# Designing a minibinder for an Azospira anti-sigma factor antagonist

Target sequence, possibly a single domain: MDNQAVNRQHNGECSLALEGRLDYSNTVNFHSRCNSLIAMPEASRVILDCGKLTYIDSSGIGALMVINDRVTREGKSLELHNCSSDVKKVLKLVNLHKVLKLV

Starting binder, 84 residues: SLSRYEPPAPLAADGRMAIGYVYDRDTGKYYAWDFRIDGDSYTVTGVNEVDAEEVRVVRKYFPGIEVFDDDDDLIATVEALAKV

Structure prediction before any mutation:
Amino acid sequence: MDNQAVNRQHNGECSLALEGRLDYSNTVNFHSRCNSLIAMPEASRVILDCGKLTYIDSSGIGALMVINDRVTREGKSLELHNCSSDVKKVLKLVNLHKVLKLV
Amino acid sequence: SLSRYEPPAPLAADGRMAIGYVYDRDTGKYYAWDFRIDGDSYTVTGVNEVDAEEVRVVRKYFPGIEVFDDDDDLIATVEALAKV
């Protein structure tokens, strides 16, 4: 998947690159990819690389919340890296910056 | 208490965006409504099914959020929010 490419790192980190939009049209695929990373026994940190993410709506926001909850319940961590100012603005408007780790 | 004016119902409420949740008893399903707010008015920009796990998680992290059982009550809430 071009807009949700998986990148595996050797030191307990697994990353997923997000591109373009995270919205209703692709949240099922997003869940599938993230759940695969969470299921990896060697992964302790899941990193979403948001450097090319340009848009997020309520479906994307809800998906992020569910994934963060699952990661946390597994004793792992979720981090969003390289969010643009526009995406950060949306996340802050919904108070999600208080729930998600933005790096 | 000023809990009525806090931005948890809809999920976000500043003057640009709001998200509201509705439980539809006829279908037994939850829906998320996206709103864009411009001045005193609003636009519905999306209505999408959400599963019960998402609603449970949203309530876990935002316990003051209301899940409406009537679309008209959600809309009235957003209309009131737009005027503040």

The site is mostly helical. The binder's first helix lies against target Gly62, Met65 and Val66, with salt bridges to target Asp69, Arg70 and Arg73. Its strands meet target Tyr24, Ser58 and Val90, while a loop covers target Leu93 and Val94.

Every structure and effect described here comes from a computed prediction, not a measurement. Residues belong to the binder unless marked as the target's.

## Variant 1

Problem: Would the binder bind better or worse after Tyr31Phe, Thr43Arg and Gly46Lys?

Solution: Neither, predicted binding is similar. Positions 31 and 43 have no lasting target contact before or after. On strand 3, Lys46 adds a salt bridge to target Asp57 and a hydrogen bond to target Tyr55, perhaps offset by repulsion from nearby target Arg21. The starting design stays.

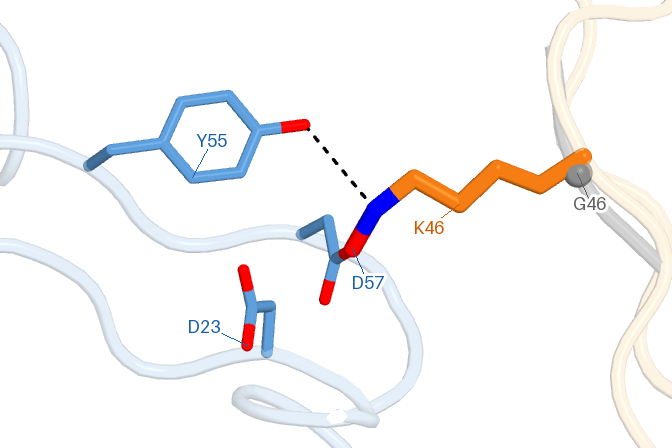
Gly46Lys near target Asp23, Tyr55 and Asp57, with the old residue gray, the new one orange and the target's residues blue. Each close-up shows one of several predicted models, with close polar atoms joined by dashes; the discussion ignores those that don't recur across predictions.

## Variant 2

Problem: What happens to binding when the binder carries Ala13Asp, Met17Trp and Gly46Lys?

Solution: Binding is expected to stay level. Lys46 again pairs with target Asp57. On strand 1, however, Met17 rests against target Val90, whereas Trp17 only grazes target Ser58. Loop position 13 loses its faint contact with target Leu93. Gains and losses may cancel, and nothing is kept.

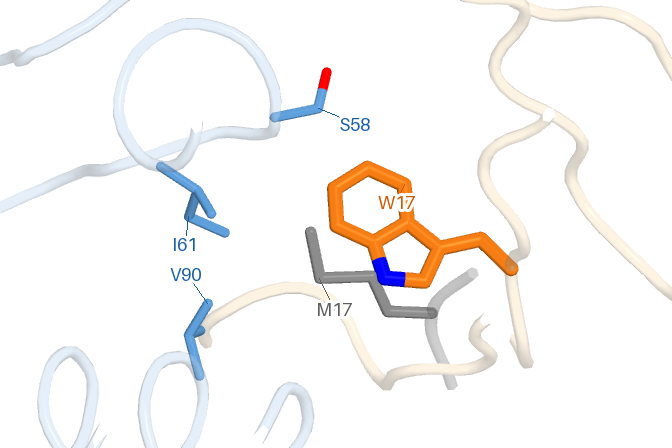
Met17Trp with target Ser58, Ile61 and Val90.

## Variant 3

Problem: Do Glu53Leu and Phe62Ile reduce the binder's hold on the target?

Solution: Yes, the predicted hold is reduced. On helix 1, Glu53 forms salt bridges with target Arg70 and Arg73, but uncharged leucine merely brushes target Val66. Loop position 62 keeps target Met65 while trading target Asn95 and Leu96 for Val94, and the binder shifts. The lost charge pairing is a plausible cause, though either mutation could contribute. Both are dropped.

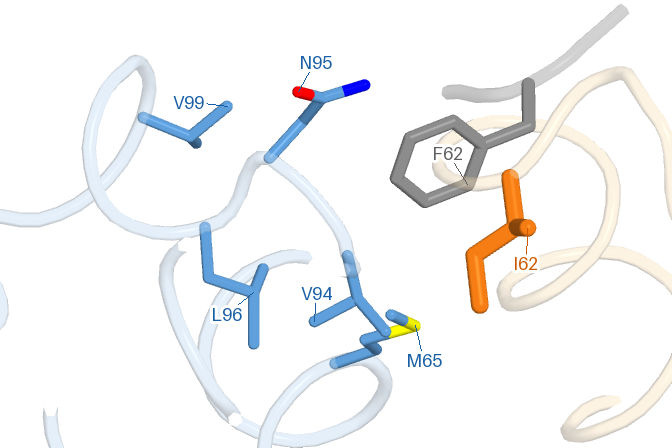
Phe62Ile with target Met65, Val94, Asn95 and Leu96.

## Variant 4

Problem: Would binding be better or worse after Ala32Gln, Gly46Lys and Phe62Trp?

Solution: Better, according to the prediction. On strand 2, Ala32 hardly reaches target Ser58, while the longer, polar Gln32 lies against it and hydrogen-bonds to its side chain and backbone. Lys46 pairs with target Asp57. Trp62 keeps target Met65 and exchanges target Asn95 and Leu96 for Val94, donating a hydrogen bond to that residue's backbone, which a phenylalanine ring cannot do.

The binder also repositions. Asp34 leaves the like charge of target Asp57, Met17 loses target Val90, and Tyr61 switches its hydrogen bond from target Asp69 to target Asn68. No single mutation can take the credit, and all three pass into the best design so far.

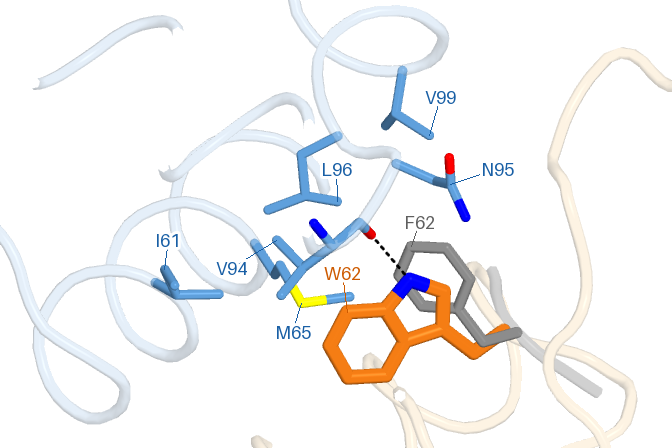
Phe62Trp with target Ile61, Met65, Val94 and Leu96.

## Variant 5

Problem: What happens to binding with Ser3Leu, Asp14Arg and Glu54Lys?

Solution: Predicted binding deteriorates sharply. The binder cannot be placed reliably, so only the old contacts offer clues. Ser3 has no regular partner, loop residue Asp14 leans on target Leu93, and Glu54 on helix 1 fits against target Gly62 and Val66. Long, positive side chains may disturb these fits. The variant is discarded.

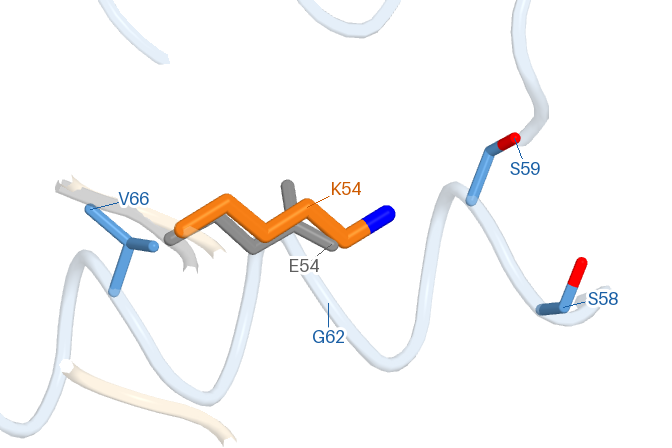
Glu54Lys with target Ser58, Ser59, Gly62 and Val66.

## Variant 6

Problem: Do Ser1Asp and Asn48Tyr loosen the binder's hold?

Solution: Yes, the modelled hold is far weaker. Position 1 stays out of the interface. On strand 3, Asn48 sits against target Tyr24, while Tyr48 hydrogen-bonds to target Ser58 instead. Ile19 and Gln32 lose their packing against that serine, and Gln32 loses its bond to the serine's backbone, suggesting that the bulky ring displaces them. Neither mutation is kept.

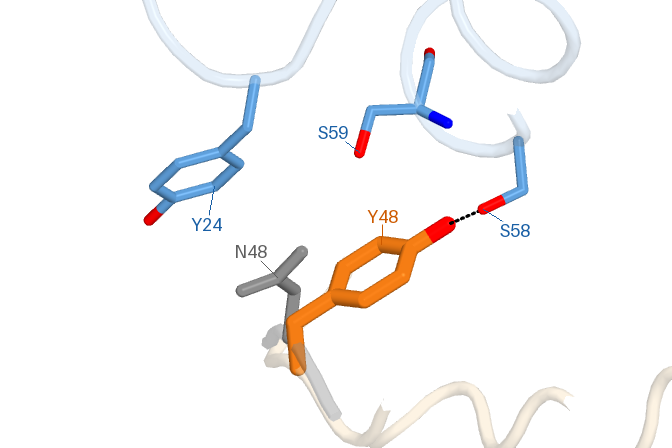
Asn48Tyr with target Tyr24, Ser58 and Ser59.

## Variant 7

Problem: Would the binder bind better or worse after Ala12Ser and Met17Trp?

Solution: It is predicted to bind better. In the best design so far, neither Ala12 nor Met17 touches the target consistently. Now Ser12 meets target Leu93, and the broad ring of Trp17 covers a largely hydrophobic patch of target Ser58, Ile61, Val90 and Val94. The same tryptophan makes little contact in variant 2, so its fit may depend on the repositioning in variant 4 or on the accompanying mutations. Both changes carry forward.

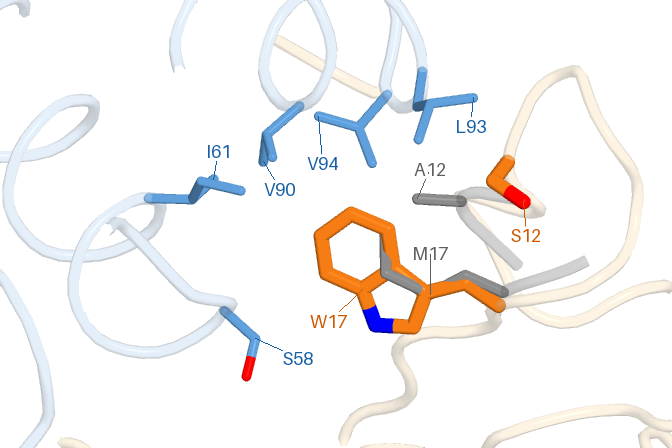
Met17Trp and Ala12Ser with target Ser58, Ile61, Val90, Leu93 and Val94.

## Variant 8

Problem: What happens to binding when the binder carries Asn48Gln and Tyr61Glu?

Solution: Binding is expected to deteriorate greatly, and no dependable arrangement emerges. Beforehand, Asn48 touches target Tyr24, while Tyr61 on helix 1 lies against target Met65 and Val99 and hydrogen-bonds to target Asn68 and the backbone of target Asp69. Glutamate removes the ring and would bring negative charge near that aspartate, a likely penalty, although Gln48 may share the blame. Both are dropped.

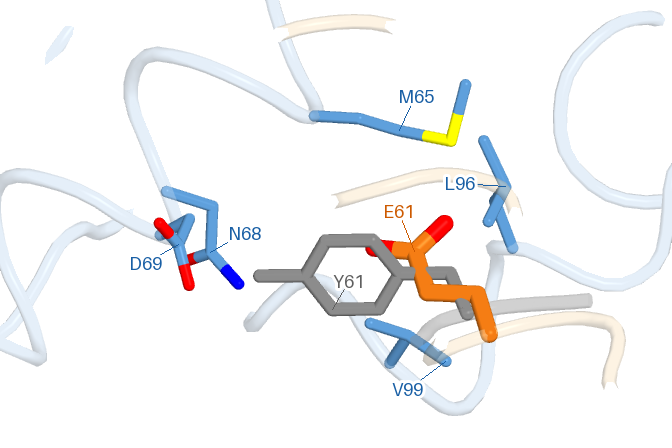
Tyr61Glu, overlaid on the earlier design's pose, with target Met65, Asn68, Asp69 and Val99.

## Variant 9

Problem: Do Ile19Val and Asp34Phe weaken the hold on the target?

Solution: Yes, the predicted hold is much weaker, and the binder's placement becomes uncertain. Both original residues meet target Ser58, Ile19 by packing from strand 1 and Asp34 by a hydrogen bond from strand 2. Valine has less reach, and the phenylalanine ring cannot replace that bond and may crowd the serine. Neither is retained.

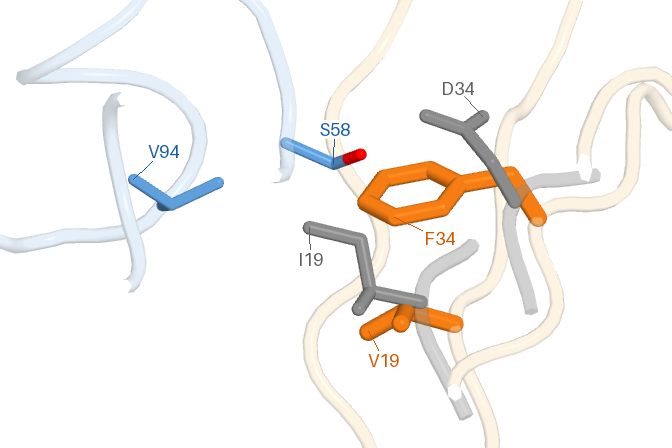
Asp34Phe and Ile19Val with target Ser58 and Val94.

## Variant 10

Problem: Would binding be better or worse after Pro10Ile and Val84Leu?

Solution: Better, as computed. Loop position 10 rests on target Val94 with either side chain, and position 84 remains outside the interface. Asp34 gains packing against target Ser58. Meanwhile Val58 loses target Met65, and Trp62 loses both target Ile61 and its bond to the backbone of target Val94. These contacts do not clearly explain the gain. Both mutations join the best design so far.

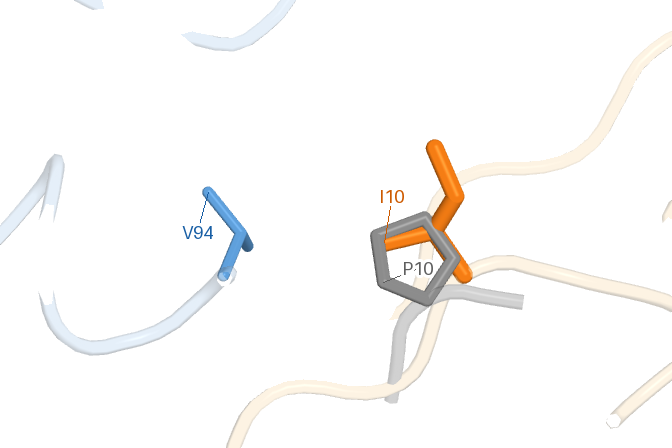
Pro10Ile with target Val94.

## Variant 11

Problem: What happens to binding with Glu6Gln and Ala13Asp?

Solution: Predicted binding stays level. Position 6 has no lasting contact in either form. Position 13 hydrogen-bonds to target Leu93 backbone to backbone, which alanine and aspartate can both do. Asp13 adds a bond to target Asn95 without evident benefit, so the best design so far is unchanged.

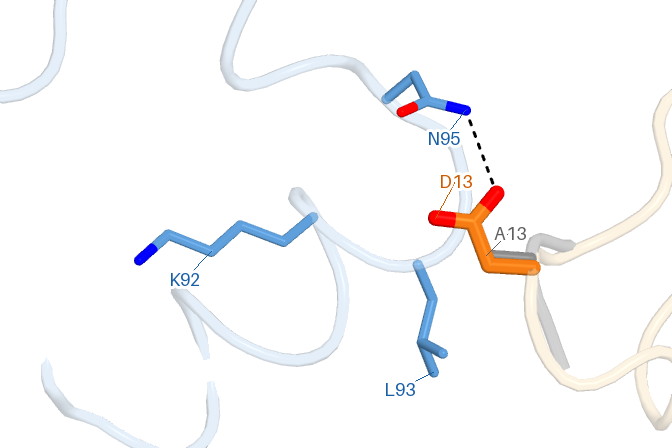
Ala13Asp with target Lys92, Leu93 and Asn95.

## Variant 12

Problem: Do Glu53Ile and Val57Tyr reduce how well the binder holds on?

Solution: Yes, the computed hold falls steeply, leaving no trustworthy picture of the complex. Glu53 touches target Val66 and forms a salt bridge with target Arg70, which isoleucine cannot preserve. Val57, a helical turn away, nestles against target Met65, Val66 and Asp69, where tyrosine may be too large. Both mutations are set aside.

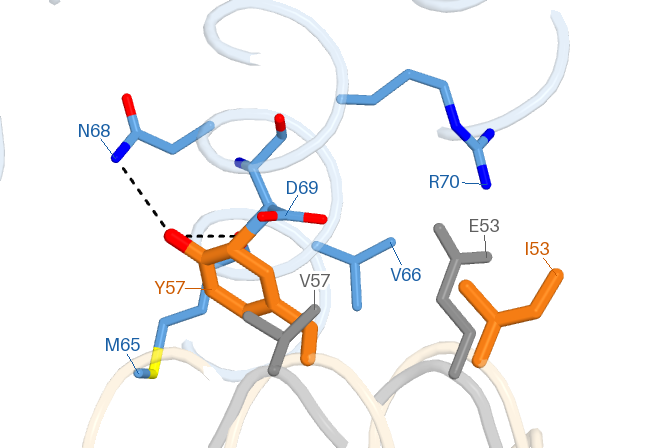
Val57Tyr and Glu53Ile with target Met65, Val66, Asp69 and Arg70.

## Variant 13

Problem: Would the binder bind better or worse after Ala13Tyr and Glu54His?

Solution: Much worse, by prediction. Tyr13 lies against target Leu93 and Val94 but gives up the backbone bond to that leucine. His54 keeps target Gly62 and loses target Val66. Although Val58 regains target Met65, Ile10 and Ser12 lose their packing, and Gln32 loses its bond to the backbone of target Ser58. Either new ring may unseat the binder, and neither is kept.

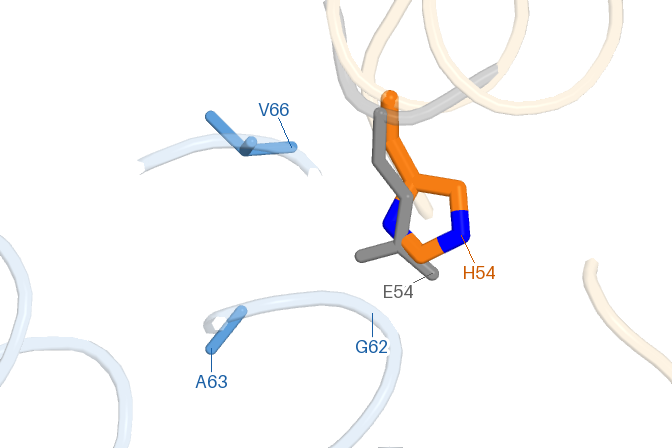
Glu54His with target Gly62, Ala63 and Val66.

## Variant 14

Problem: What happens to binding when the binder carries Glu54Met and Val57His?

Solution: Modelled binding deteriorates severely, and the new contacts cannot be read reliably. Glu54 and Val57 together cover target Gly62, Met65, Val66 and Asp69. Such close helix packing may not accommodate a polar ring in place of valine, or may depend on the glutamate. The variant is discarded.

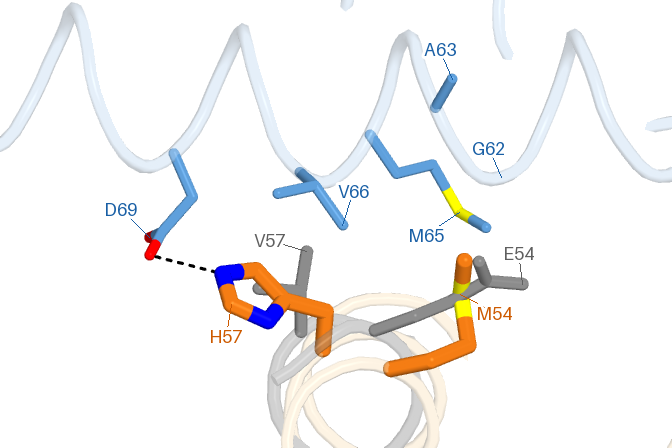
Val57His and Glu54Met with target Gly62, Met65, Val66 and Asp69.

## Variant 15

Problem: Do Asp34Gln and Val57Arg loosen the hold on the target?

Solution: Yes, a far weaker hold is expected, with no well-defined placement. Asp34 touches and hydrogen-bonds to target Ser58, a geometry that longer glutamine may miss. Arginine could in principle pair with target Asp69, but may be too long and polar for valine's place against target Met65 and Val66. Both are dropped.

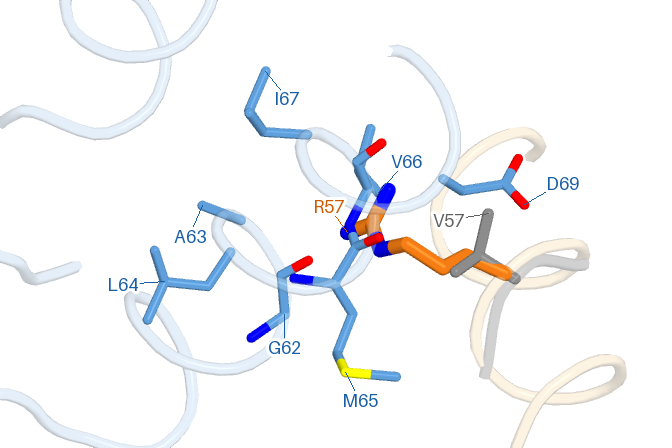
Val57Arg, overlaid on the earlier design's pose, with target Gly62, Met65, Val66 and Asp69.

## Variant 16

Problem: Would binding be better or worse after Ala13Asp, Trp62Phe and Val78Ala?

Solution: Neither, it is predicted to be similar. Asp13 keeps the backbone bond to target Leu93 and adds a bond to target Asn95, while position 78 on helix 2 stays off the interface. Phe62 loses target Val94 but retains target Met65 and Leu96, suggesting that either aromatic ring can serve. Val58 also regains target Met65, and Tyr61 bonds to the backbone of target Asp69. Nothing carries forward.

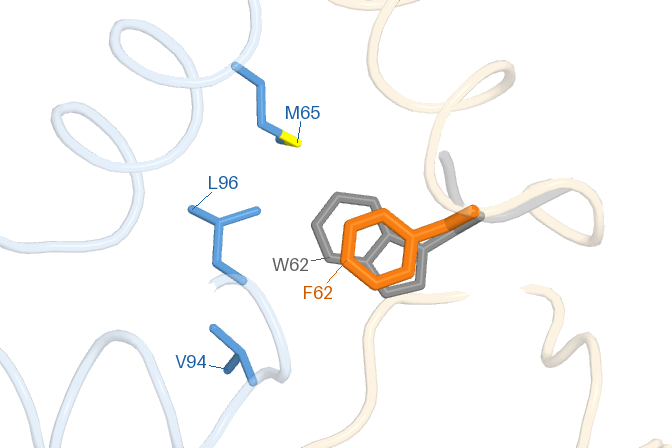
Trp62Phe with target Met65, Val94 and Leu96.

## Variant 17

Problem: What happens to binding with Asn48Lys and Glu49Tyr?

Solution: Binding is predicted to deteriorate. Like asparagine, Lys48 touches target Tyr24 and hydrogen-bonds to target Ser59, and it adds packing against the latter. Position 49 only skims target Tyr24 either way. As in variant 6, Ile19 and Gln32 lose their packing against target Ser58, and Gln32 its bond to that backbone. Arg56 also nears the like charge of target Arg73. These indirect changes may explain the decline, and neither mutation is kept.

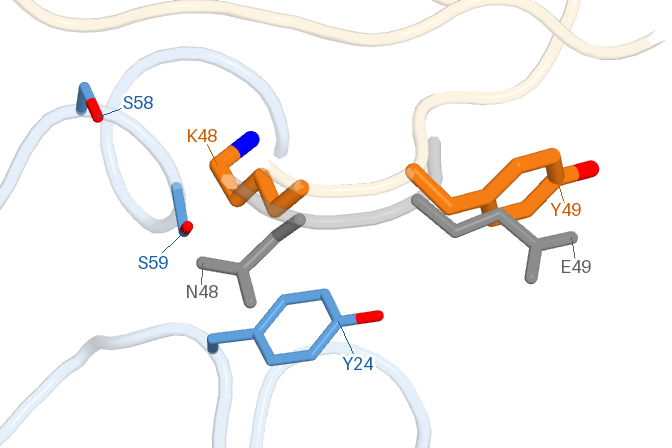
Asn48Lys and Glu49Tyr with target Tyr24, Ser58 and Ser59.

## Variant 18

Problem: Do Ser41Asp, Tyr42Phe and Ile75Phe reduce the binder's hold?

Solution: No, the predicted hold is about the same. Positions 41 and 42 on strand 3 and position 75 on helix 2 make no persistent target contact before or after, which probably explains the result. The best design so far stands.

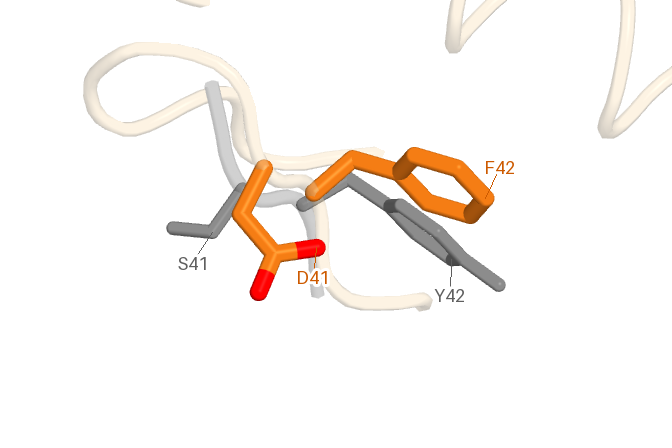
Ser41Asp and Tyr42Phe, with no target residue near enough to draw.

## What this target wants from a binder

The overall best is variant 10, which is predicted to bind far better than the start. It carries Pro10Ile, Ala12Ser, Met17Trp, Ala32Gln, Gly46Lys, Phe62Trp and Val84Leu.

Final sequence: SLSRYEPPAILSADGRWAIGYVYDRDTGKYYQWDFRIDGDSYTVTKVNEVDAEEVRVVRKYWPGIEVFDDDDDLIATVEALAKL

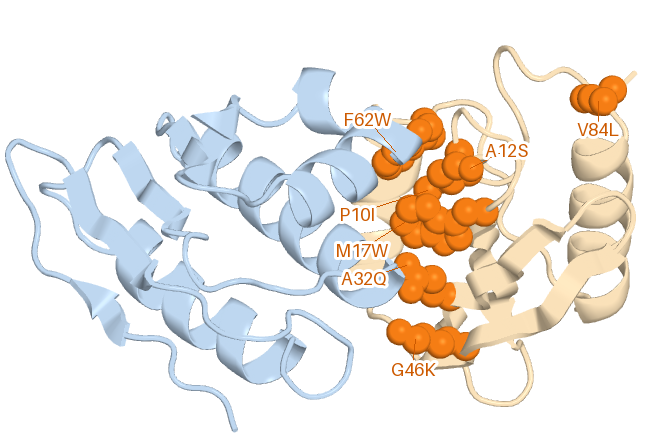
The final complex, with the target pale blue, the binder pale orange and side chains that differ from the start as orange spheres.

Because every variant combines mutations, preferences at single positions are inferences. The predictions favor aromatic cover for the target's hydrophobic surface: Trp17 over target Ile61, Val90, Leu93 and Val94, Tyr61 against target Met65 and Val99, and tryptophan or phenylalanine at 62 against target Met65 and Leu96. Ile10, Ser12 and Asp14 line target Leu93 and Val94, and a small residue at 13 preserves the loop's backbone bond.

Around target Ser58, they favor the polar Gln32 and Asp34, supported by Ile19. Nearby, compact Asn48 meets target Tyr24 and Ser59. Positive Lys46 complements target Asp57, although that pairing does not always bring a gain. Along helix 1, the favored design keeps small, hydrophobic Val57 and close-fitting Glu54, with Glu53 and Lys60 matching the charges of target Arg70 and Asp69.

The predictions disfavor variants with larger side chains at 34, 48 or 57, hydrophobic replacements for Glu53, substitutions of Glu54, or loss of the ring at 61 or 62. Overall, they favor adding hydrophobic cover while leaving the helix packing and the hydrogen bonds to target Ser58 intact.